A review of minibinder variants against the protease Prp

The target was Prp, a ribosomal processing cysteine protease from Entomoplasmatales.

Target sequence: MIKVKVKHESELIIQVEISGHAESGPYGQDLVCAAVSGITFGALNALDIHFSKDIDLEVLENKVIIKNKNLENQSLQTMLEMLKIQLSTIQSQYKQFIEIMEVY

The site was a largely helical surface bordered by strands and loops, and the binder placed against it was a helical miniprotein of 88 residues.

Starting binder sequence: ALKRRKAEPGDSPALFEARRAAAMAQIIWYQVLLRRVRRKIRDADGTAAAAKRQLRGLLRDEIRYLRENGFEELVPQVEDLLAQLEAL

Predicted complex (target, then binder):
């Protein structure tokens, strides 16, 4: 199960956490892992290129954490929302493989 | 890394290609991490040495994973990242 946690403060995204793994399991798991990996690491690359000073990236075993360090950057909000929307799009067709939790 | 499963004997060609695509996406993440280590060193960030050690371990583990799971053609890219890291 891939788990996505989107933390908000005053309606703004302050943190995105993506964890878990596509386990050896039933059909479609590897396709979902490939899609999520492409979405996630493509977004991280773009975030690092355009907003490197406004984000903090934490590397943990089995977890990626993106911390927003500049809540006044609207372009950064838009890119973080795009990441969330892309993951939600995959989750909508593969609900058993991805869980998205939003915290306000 | 998002955790990846080992390739299994008997996996269909489509499943093998999906795992390859995930592995290729994972390499993008290591490129991001290398850029961030460079910046930490440039800025004399007190966490730079720990970040470099952590990334070295991740890159070495990735090379082993790729060799063991039939993705040998991806190994040179990760070896290049490791060489760049060690030059810092």
């Amino acid at each position: 199960m891939i788990k996505v946690k989107v933390k908000h403060e005053s309606e703004l995204i302050i943190q995105v956490e993506i964890s878990g793994h596509a386990e050896s399991g039933p059909y479609g798991q590897d396709l979902v892992c490939a899609a999520v990996s492409g979405i996630t690491f493509g977004a991280l690359n773009a975030l690092d290129i355009h907003f490197s000073k406004d984000i903090d990236l934490e590397v943990l075993e089995n977890k990626v954490i993106i911390k927003n360090k500049n809540l006044e950057n609207q372009s950064l909000q838009t890119m973080l929302e795009m990441l969330k929307i892309q993951l939600s799009t995959i989750q909508s067709q593969y609900k058993q493989f991805i869980e998205i939790m939003e915290v306000y | 890394a998002l955790k990846r499963r080992k390739a299994e004997p008997g996996d269909s060609p489509a499943l093998f290609e999906a795992r390859r695509a995930a592995a290729m996406a994972q390499i993008i993440w290591y490129q991001v991490l290398l850029r961030r280590v460079r910046r930490k060193i440039r800025d004399a960030d007190g966490t730079a040495a720990a970040a470099k050690r952590q990334l070295r371990g991740l890159l070495r583990d990735e090379i082993r994973y790729l060799r063991e799971n039939g993705f040998e053609e991806l190994v040179p890219q990760v070896e290049d990242l490791l060489a760049q890291l060690e030059a810092l």

Every structure and outcome described here was computed, and none was measured in an experiment.

The binder's first helix lay along the site, from target D30 at one end, past A34, S37 and F41, to N45 and D48 at the other. Beside the middle of this stretch, target strands presented the hydrophobic L57, V59 and V64. The binder's N-terminal loop reached target I18, S19, H21 and N62, and its second helix met the backbone of target V59. Each candidate was made from the best design so far, initially the starting binder, and compared with it. All replacements were in the binder.

1. A21G, V32K and R36K were made together in the first helix. A21 had grazed target A34, V32 had rested against target N45 and D48, and R36 had formed a salt bridge with target D48 while touching L57. The candidate ranked far lower and was dropped. It could not be placed on the target with confidence, so its contacts were unknown. Glycine may have loosened the helix, or either lysine may have fitted poorly near target D48, but these effects could not be separated.

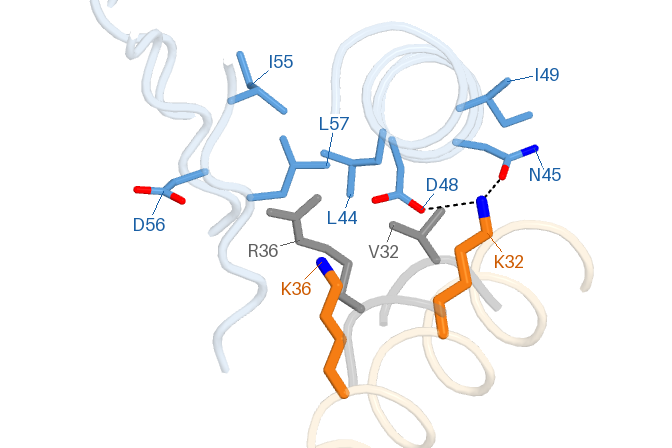
V32K and R36K are shown near target N45, D48 and L57, with old side chains in gray, new ones in orange and target residues in blue. Throughout, dashed lines are the polar contacts of just the one model drawn; the text follows the consensus of the predictions, so the two can differ.

2. A18G, L33V and R36S each shortened a side chain in the first helix. A18 had touched target D30 and L31, L33 had lain against target V59, and R36 had engaged target D48 and L57. The result was a predicted loss, and the starting design stayed. No reliable model of the complex emerged. Serine cannot form the arginine's salt bridge, which was a plausible cause, although reduced packing or a more flexible helix could also have contributed.

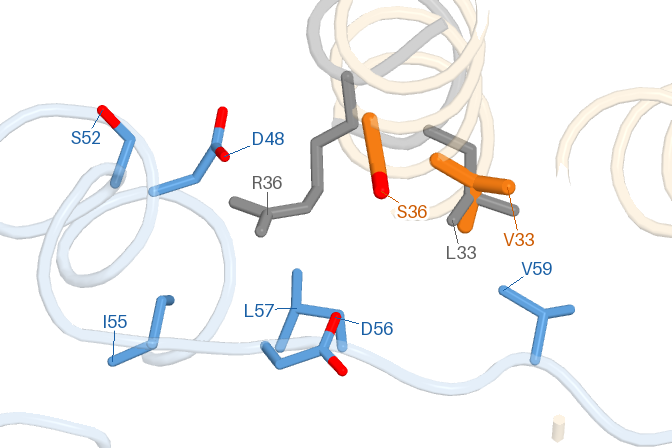
R36S and L33V are shown with target D48, L57 and V59.

3. R39L put leucine in place of a first-helix arginine that had formed a salt bridge with target D48. This candidate was expected to be a much weaker binder and was not kept. Its position on the target was uncertain. Since nothing else had changed, the result suggested that the positive charge at position 39 mattered, even with binder R35 and R36 still available to the same aspartate.

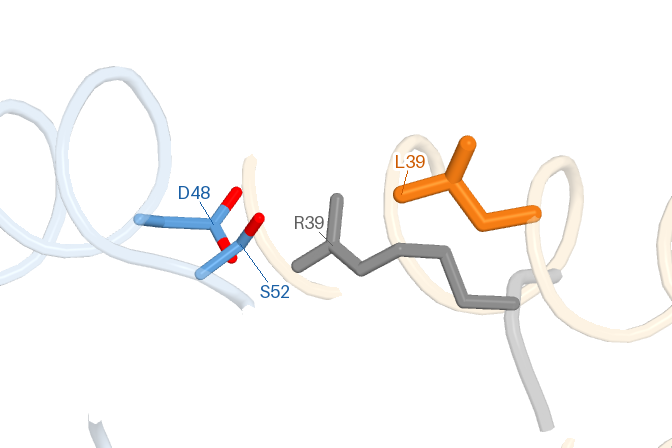
R39L is shown beside target D48 and S52.

4. L2N changed the N-terminal loop, where leucine had rested on target I18 and S19. The ranking was about the same, and leucine was retained. The asparagine only brushed target G20, F41 and N62, and binder R19 stopped packing against target D30. The leucine's packing at this edge of the site therefore seemed dispensable.

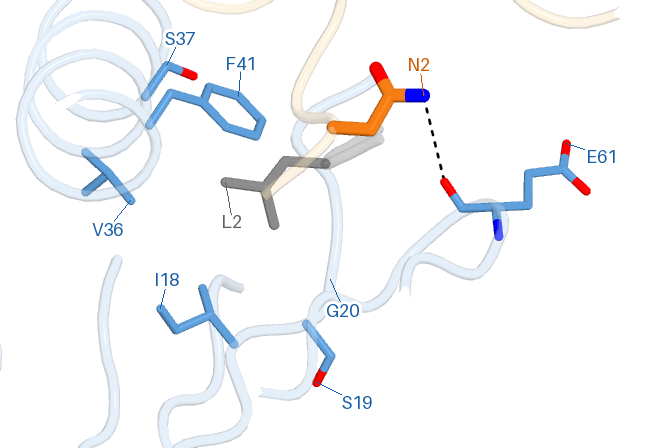
L2N is shown among target I18, S19, G20 and F41.

5. V32A trimmed the first-helix valine that had sat against target N45 and D48. A large predicted loss followed, so valine stayed. The model offered no trustworthy arrangement of the two proteins. Alanine generally suits helices better than valine, which made lost packing a likelier explanation than a damaged helix. Valine may have filled the space beside target D48 and partly shielded its salt bridges from water.

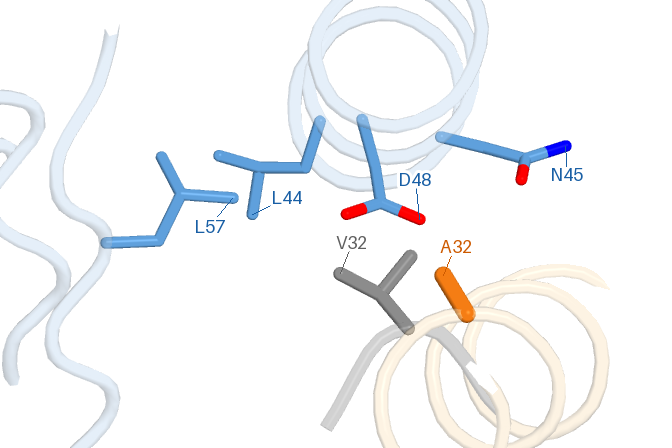
V32A is shown with target L44, N45, D48 and L57.

6. R35A removed a first-helix side chain that had made a hydrogen bond to target N45 and a salt bridge with target D48. The replacement was predicted to be very harmful and was discarded. New contacts could not be assigned reliably. Arginine combines reach, charge and hydrogen-bond donors, all suited to neighbouring amide and carboxylate groups, and losing these probably accounted for the result.

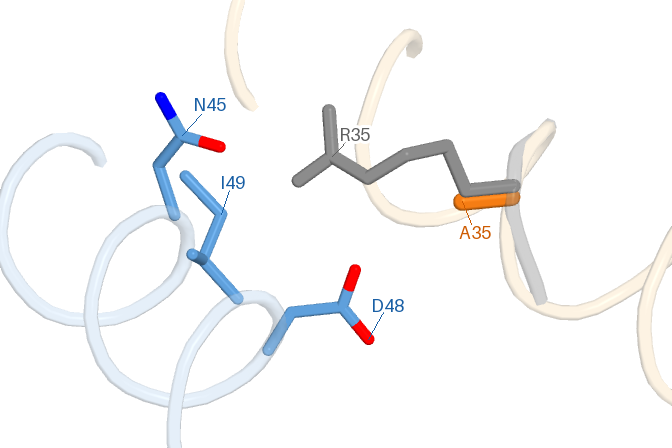
R35A, laid onto the starting design's pose, is shown near target N45, D48 and I49.

7. L15F introduced an aromatic ring early in the first helix, where leucine had leaned on target D30. The candidate ranked level with the best design so far and was not adopted. Phenylalanine still touched target D30 and also reached P26 and Y27. The broader contact apparently added little, perhaps because it still set a nonpolar group against a charged aspartate.

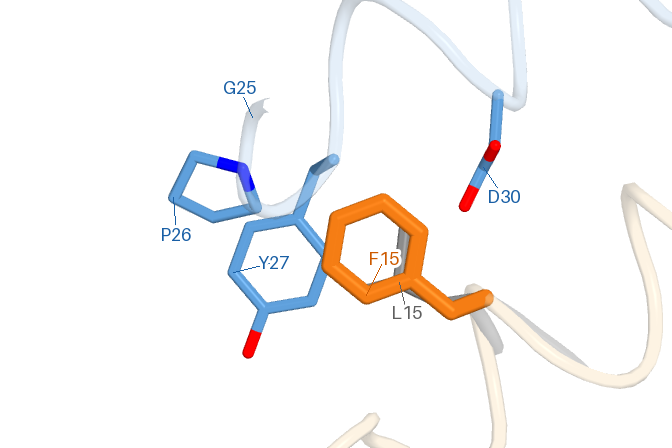
L15F is shown with target P26, Y27 and D30.

8. K3Q replaced the loop lysine that had lain against target H21 and N62. It was predicted to be harmless but offered no advantage, so lysine remained. Glutamine made no persistent contact with the target. As with L2N, this suggested that the side chains near the binder's N terminus contributed little.

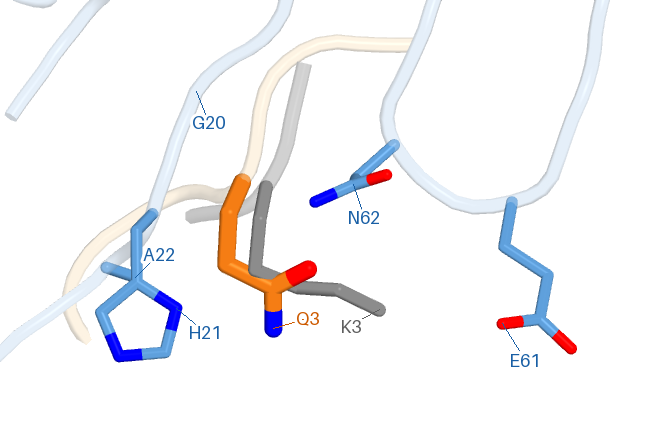
K3Q is shown near target H21, E61 and N62.

9. W29L reduced a large residue in the middle of the first helix, where tryptophan had contacted target F41, L44, L57, V59 and V64. The modelled interface improved greatly, and this candidate became the best design so far. Leucine touched only target F41 and V59, and binder K3 lost its packing against target N62. The contacts alone did not explain the gain. One possibility was that the rigid indole had been too bulky for this hydrophobic patch, whereas leucine let the helix settle more comfortably.

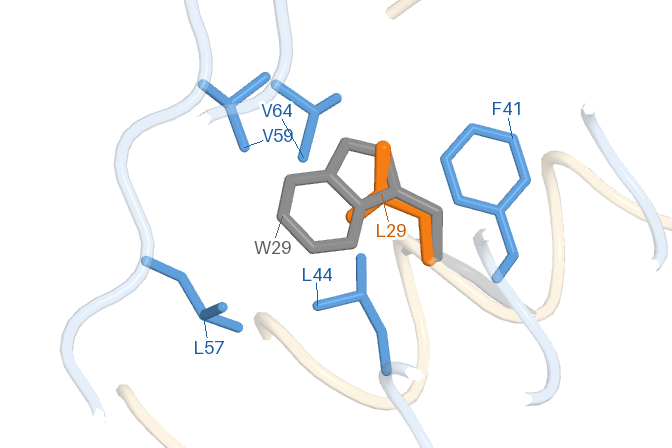
W29L is shown against target F41, L44, L57, V59 and V64.

10. L58M was made in the second helix of the design carrying W29L, at a leucine that had only skimmed target V59. The prediction was essentially unchanged, and the replacement was left out. Methionine made fuller contact with target V59, but exchanging one hydrophobic side chain for another at this margin seemed to matter little.

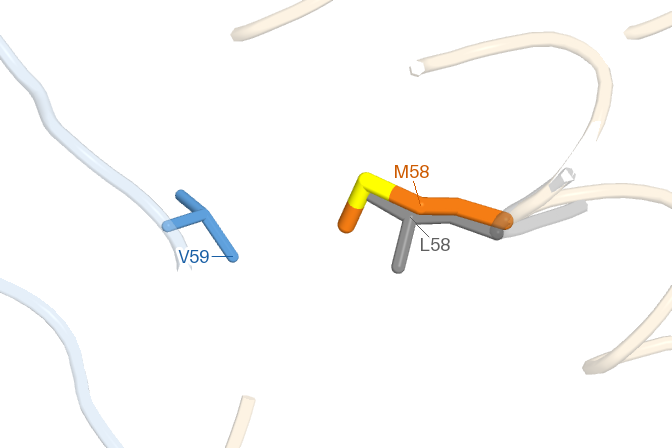
L58M is shown beside target V59.

11. L15S placed a small polar residue where leucine, in the best design so far, had touched target Y27 and D30. The candidate was expected to be a stronger binder, and L15S was carried forward with W29L. Serine formed a hydrogen bond to target D30. Elsewhere, binder L2 gained contact with target F41, and binder K3 gained packing and a backbone hydrogen bond with target N62. Binder R19 lost its salt bridge to target D30, and binder L29 lost contact with target V59. A hydroxyl probably suited the aspartate better than leucine or phenylalanine had, though the shifts in the loop may also have helped.

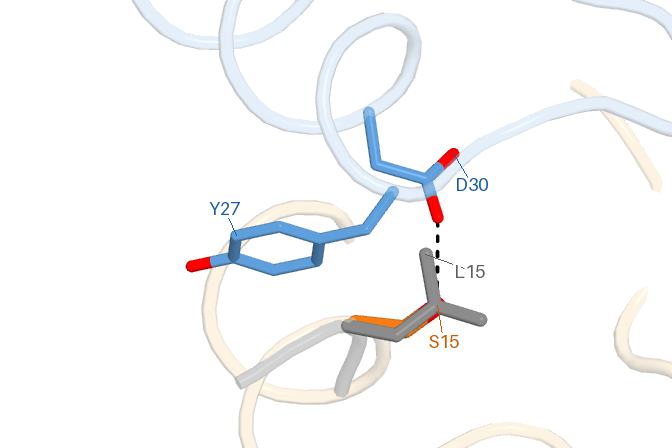
L15S is shown with target Y27 and D30.

12. A14T altered the neighbouring first-helix alanine, which had rested on target Y27. There was no clear predicted gain or loss, and alanine was kept. Threonine had no lasting contact with the target, which implied that the small contact with the tyrosine had been worth little.

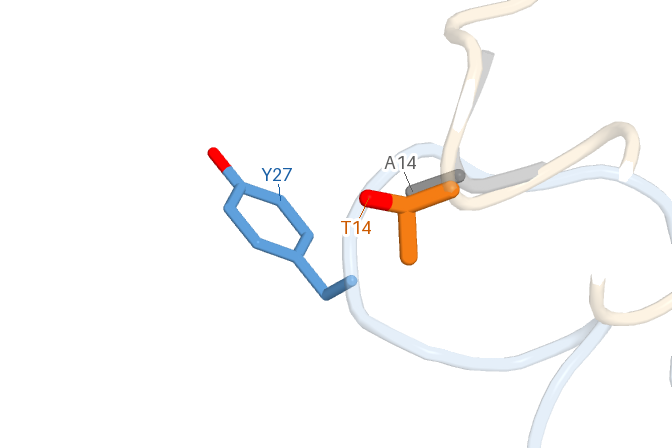
A14T is shown beside target Y27.

13. A25W put a bulky side chain into the first helix, where alanine had touched target S37. The candidate ranked about the same and was not taken further. Tryptophan lay against target S37 and G38. There appeared to be room for the ring, possibly because glycine has no side chain to obstruct it, but filling that room brought no predicted benefit.

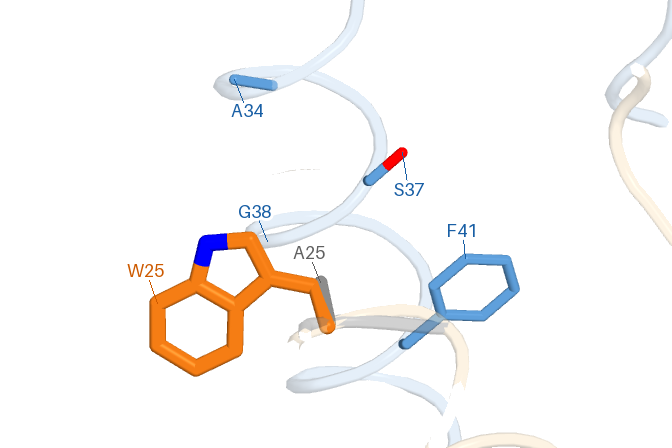
A25W is shown with target A34, S37, G38 and F41.

14. S12F, A14L and S15V made the early first helix and its preceding loop more hydrophobic. S12 had made no regular target contact, A14 had touched target Y27, and S15 had hydrogen-bonded to target D30. The modelled interface deteriorated, and the set was rejected. Binder F12 found no stable partner, L14 grazed target Y27 and L31, and V15 rested on target Y27. Binder R19 regained its salt bridge to target D30, but the N-terminal loop lost its backbone hydrogen bonds to target L60 and N62 and its contact with target F41. Loss of the serine's hydrogen bond was a plausible cause, consistent with candidate 11, although S15V was not tested alone.

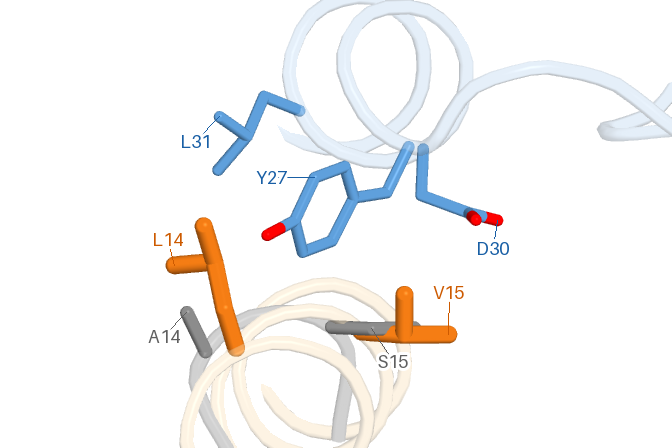
S15V and A14L are shown near target Y27, D30 and L31.

15. A14G removed the methyl group that had touched target Y27. The replacement was predicted to be harmless, and the best design so far stayed as it was. Glycine, like threonine, made no consistent target contact, supporting the view that position 14 did little for the interface.

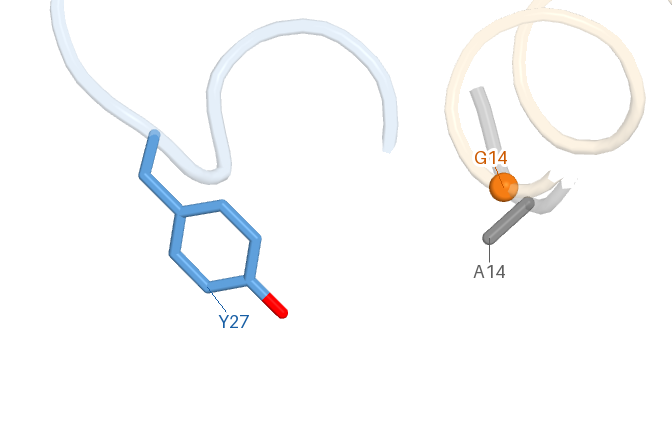
A14G is shown beside target Y27.

16. A22E and Q26F in the first helix were combined with E72L in the third. A22 had touched target A34, Q26 had lain against target F41, and E72 had made no sustained target contact. The candidate ranked higher, and all three replacements were kept. Binder E22 packed against target C33 and A34, F26 stayed on target F41, and L72 still had no steady partner on the target. Binder L2 lost its contact with target F41. Aromatic packing by phenylalanine, the longer reach of glutamate or an effect of leucine on the binder's own fold could each have helped, and none was isolated.

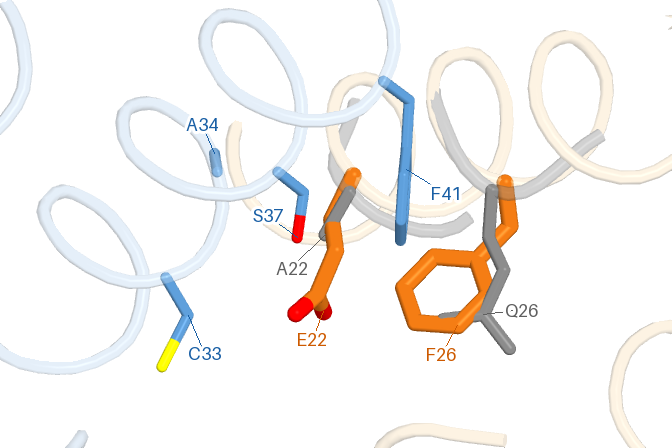
A22E and Q26F are shown with target C33, A34, S37 and F41.

17. E8A in the N-terminal loop was combined with E22D and F26Y. E8 had brushed target S24, E22 had touched target C33 and A34, and F26 had rested on target F41. The ranking hardly moved, and the set was not adopted. Binder A8 had no persistent contact, D22 touched target A34 and hydrogen-bonded to S37, and Y26 remained on target F41. Binder R36 gained a hydrogen bond to the backbone of target S52. Binder L2 moved from target I18 and S19 to N62 and V64, while binder K3 lost its backbone hydrogen bond to target N62. Positions 22 and 26 seemed to accept close chemical relatives, though offsetting effects remained possible.

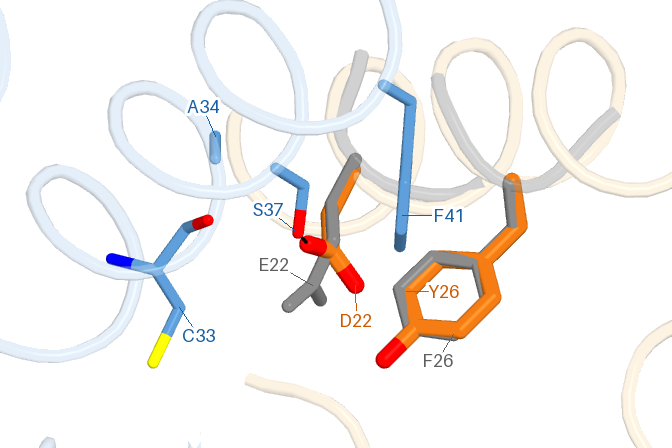
E22D and F26Y are shown with target C33, A34, S37 and F41.

The best design overall was candidate 16, which carried L15S, A22E, Q26F, W29L and E72L. It ranked far higher than the starting binder, and its interface was predicted with confidence.

Final binder sequence: ALKRRKAEPGDSPASFEARRAEAMAFIILYQVLLRRVRRKIRDADGTAAAAKRQLRGLLRDEIRYLRENGFLELVPQVEDLLAQLEAL

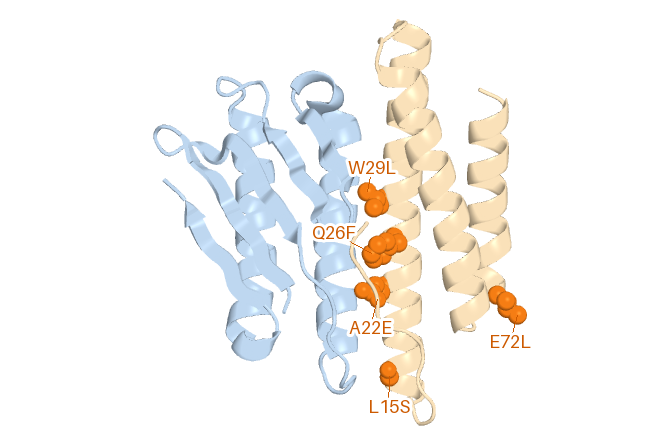
The whole final complex is shown with the target in pale blue, the binder in pale orange and the side chains that differ from the start as orange spheres.

Taken together, the predictions favored a helix with a positively charged face at target D48. Binder R35, R36 and R39 all formed salt bridges there, R35 also hydrogen-bonded to target N45, and V32 packed alongside. Separate replacements of V32, R35 and R39 each gave a large predicted loss. The case for R36 was less direct, since it was only changed along with other residues.

In the middle of the site, the predictions strongly favored leucine over tryptophan at binder position 29, against target F41, even though tryptophan touched more of the target. An aromatic residue at binder position 26 and an acidic one at 22 were compatible with the top ranking, although their separate contributions were unresolved. At target D30, the favored partner was a small hydrogen-bond donor, serine, at binder position 15.

The side chains tried singly at binder positions 2, 3, 14, 25 and 58 made little predicted difference. The models argued against removing the arginines around target D48, shrinking binder V32, placing tryptophan at binder position 29, and making binder positions 12, 14 and 15 more hydrophobic together.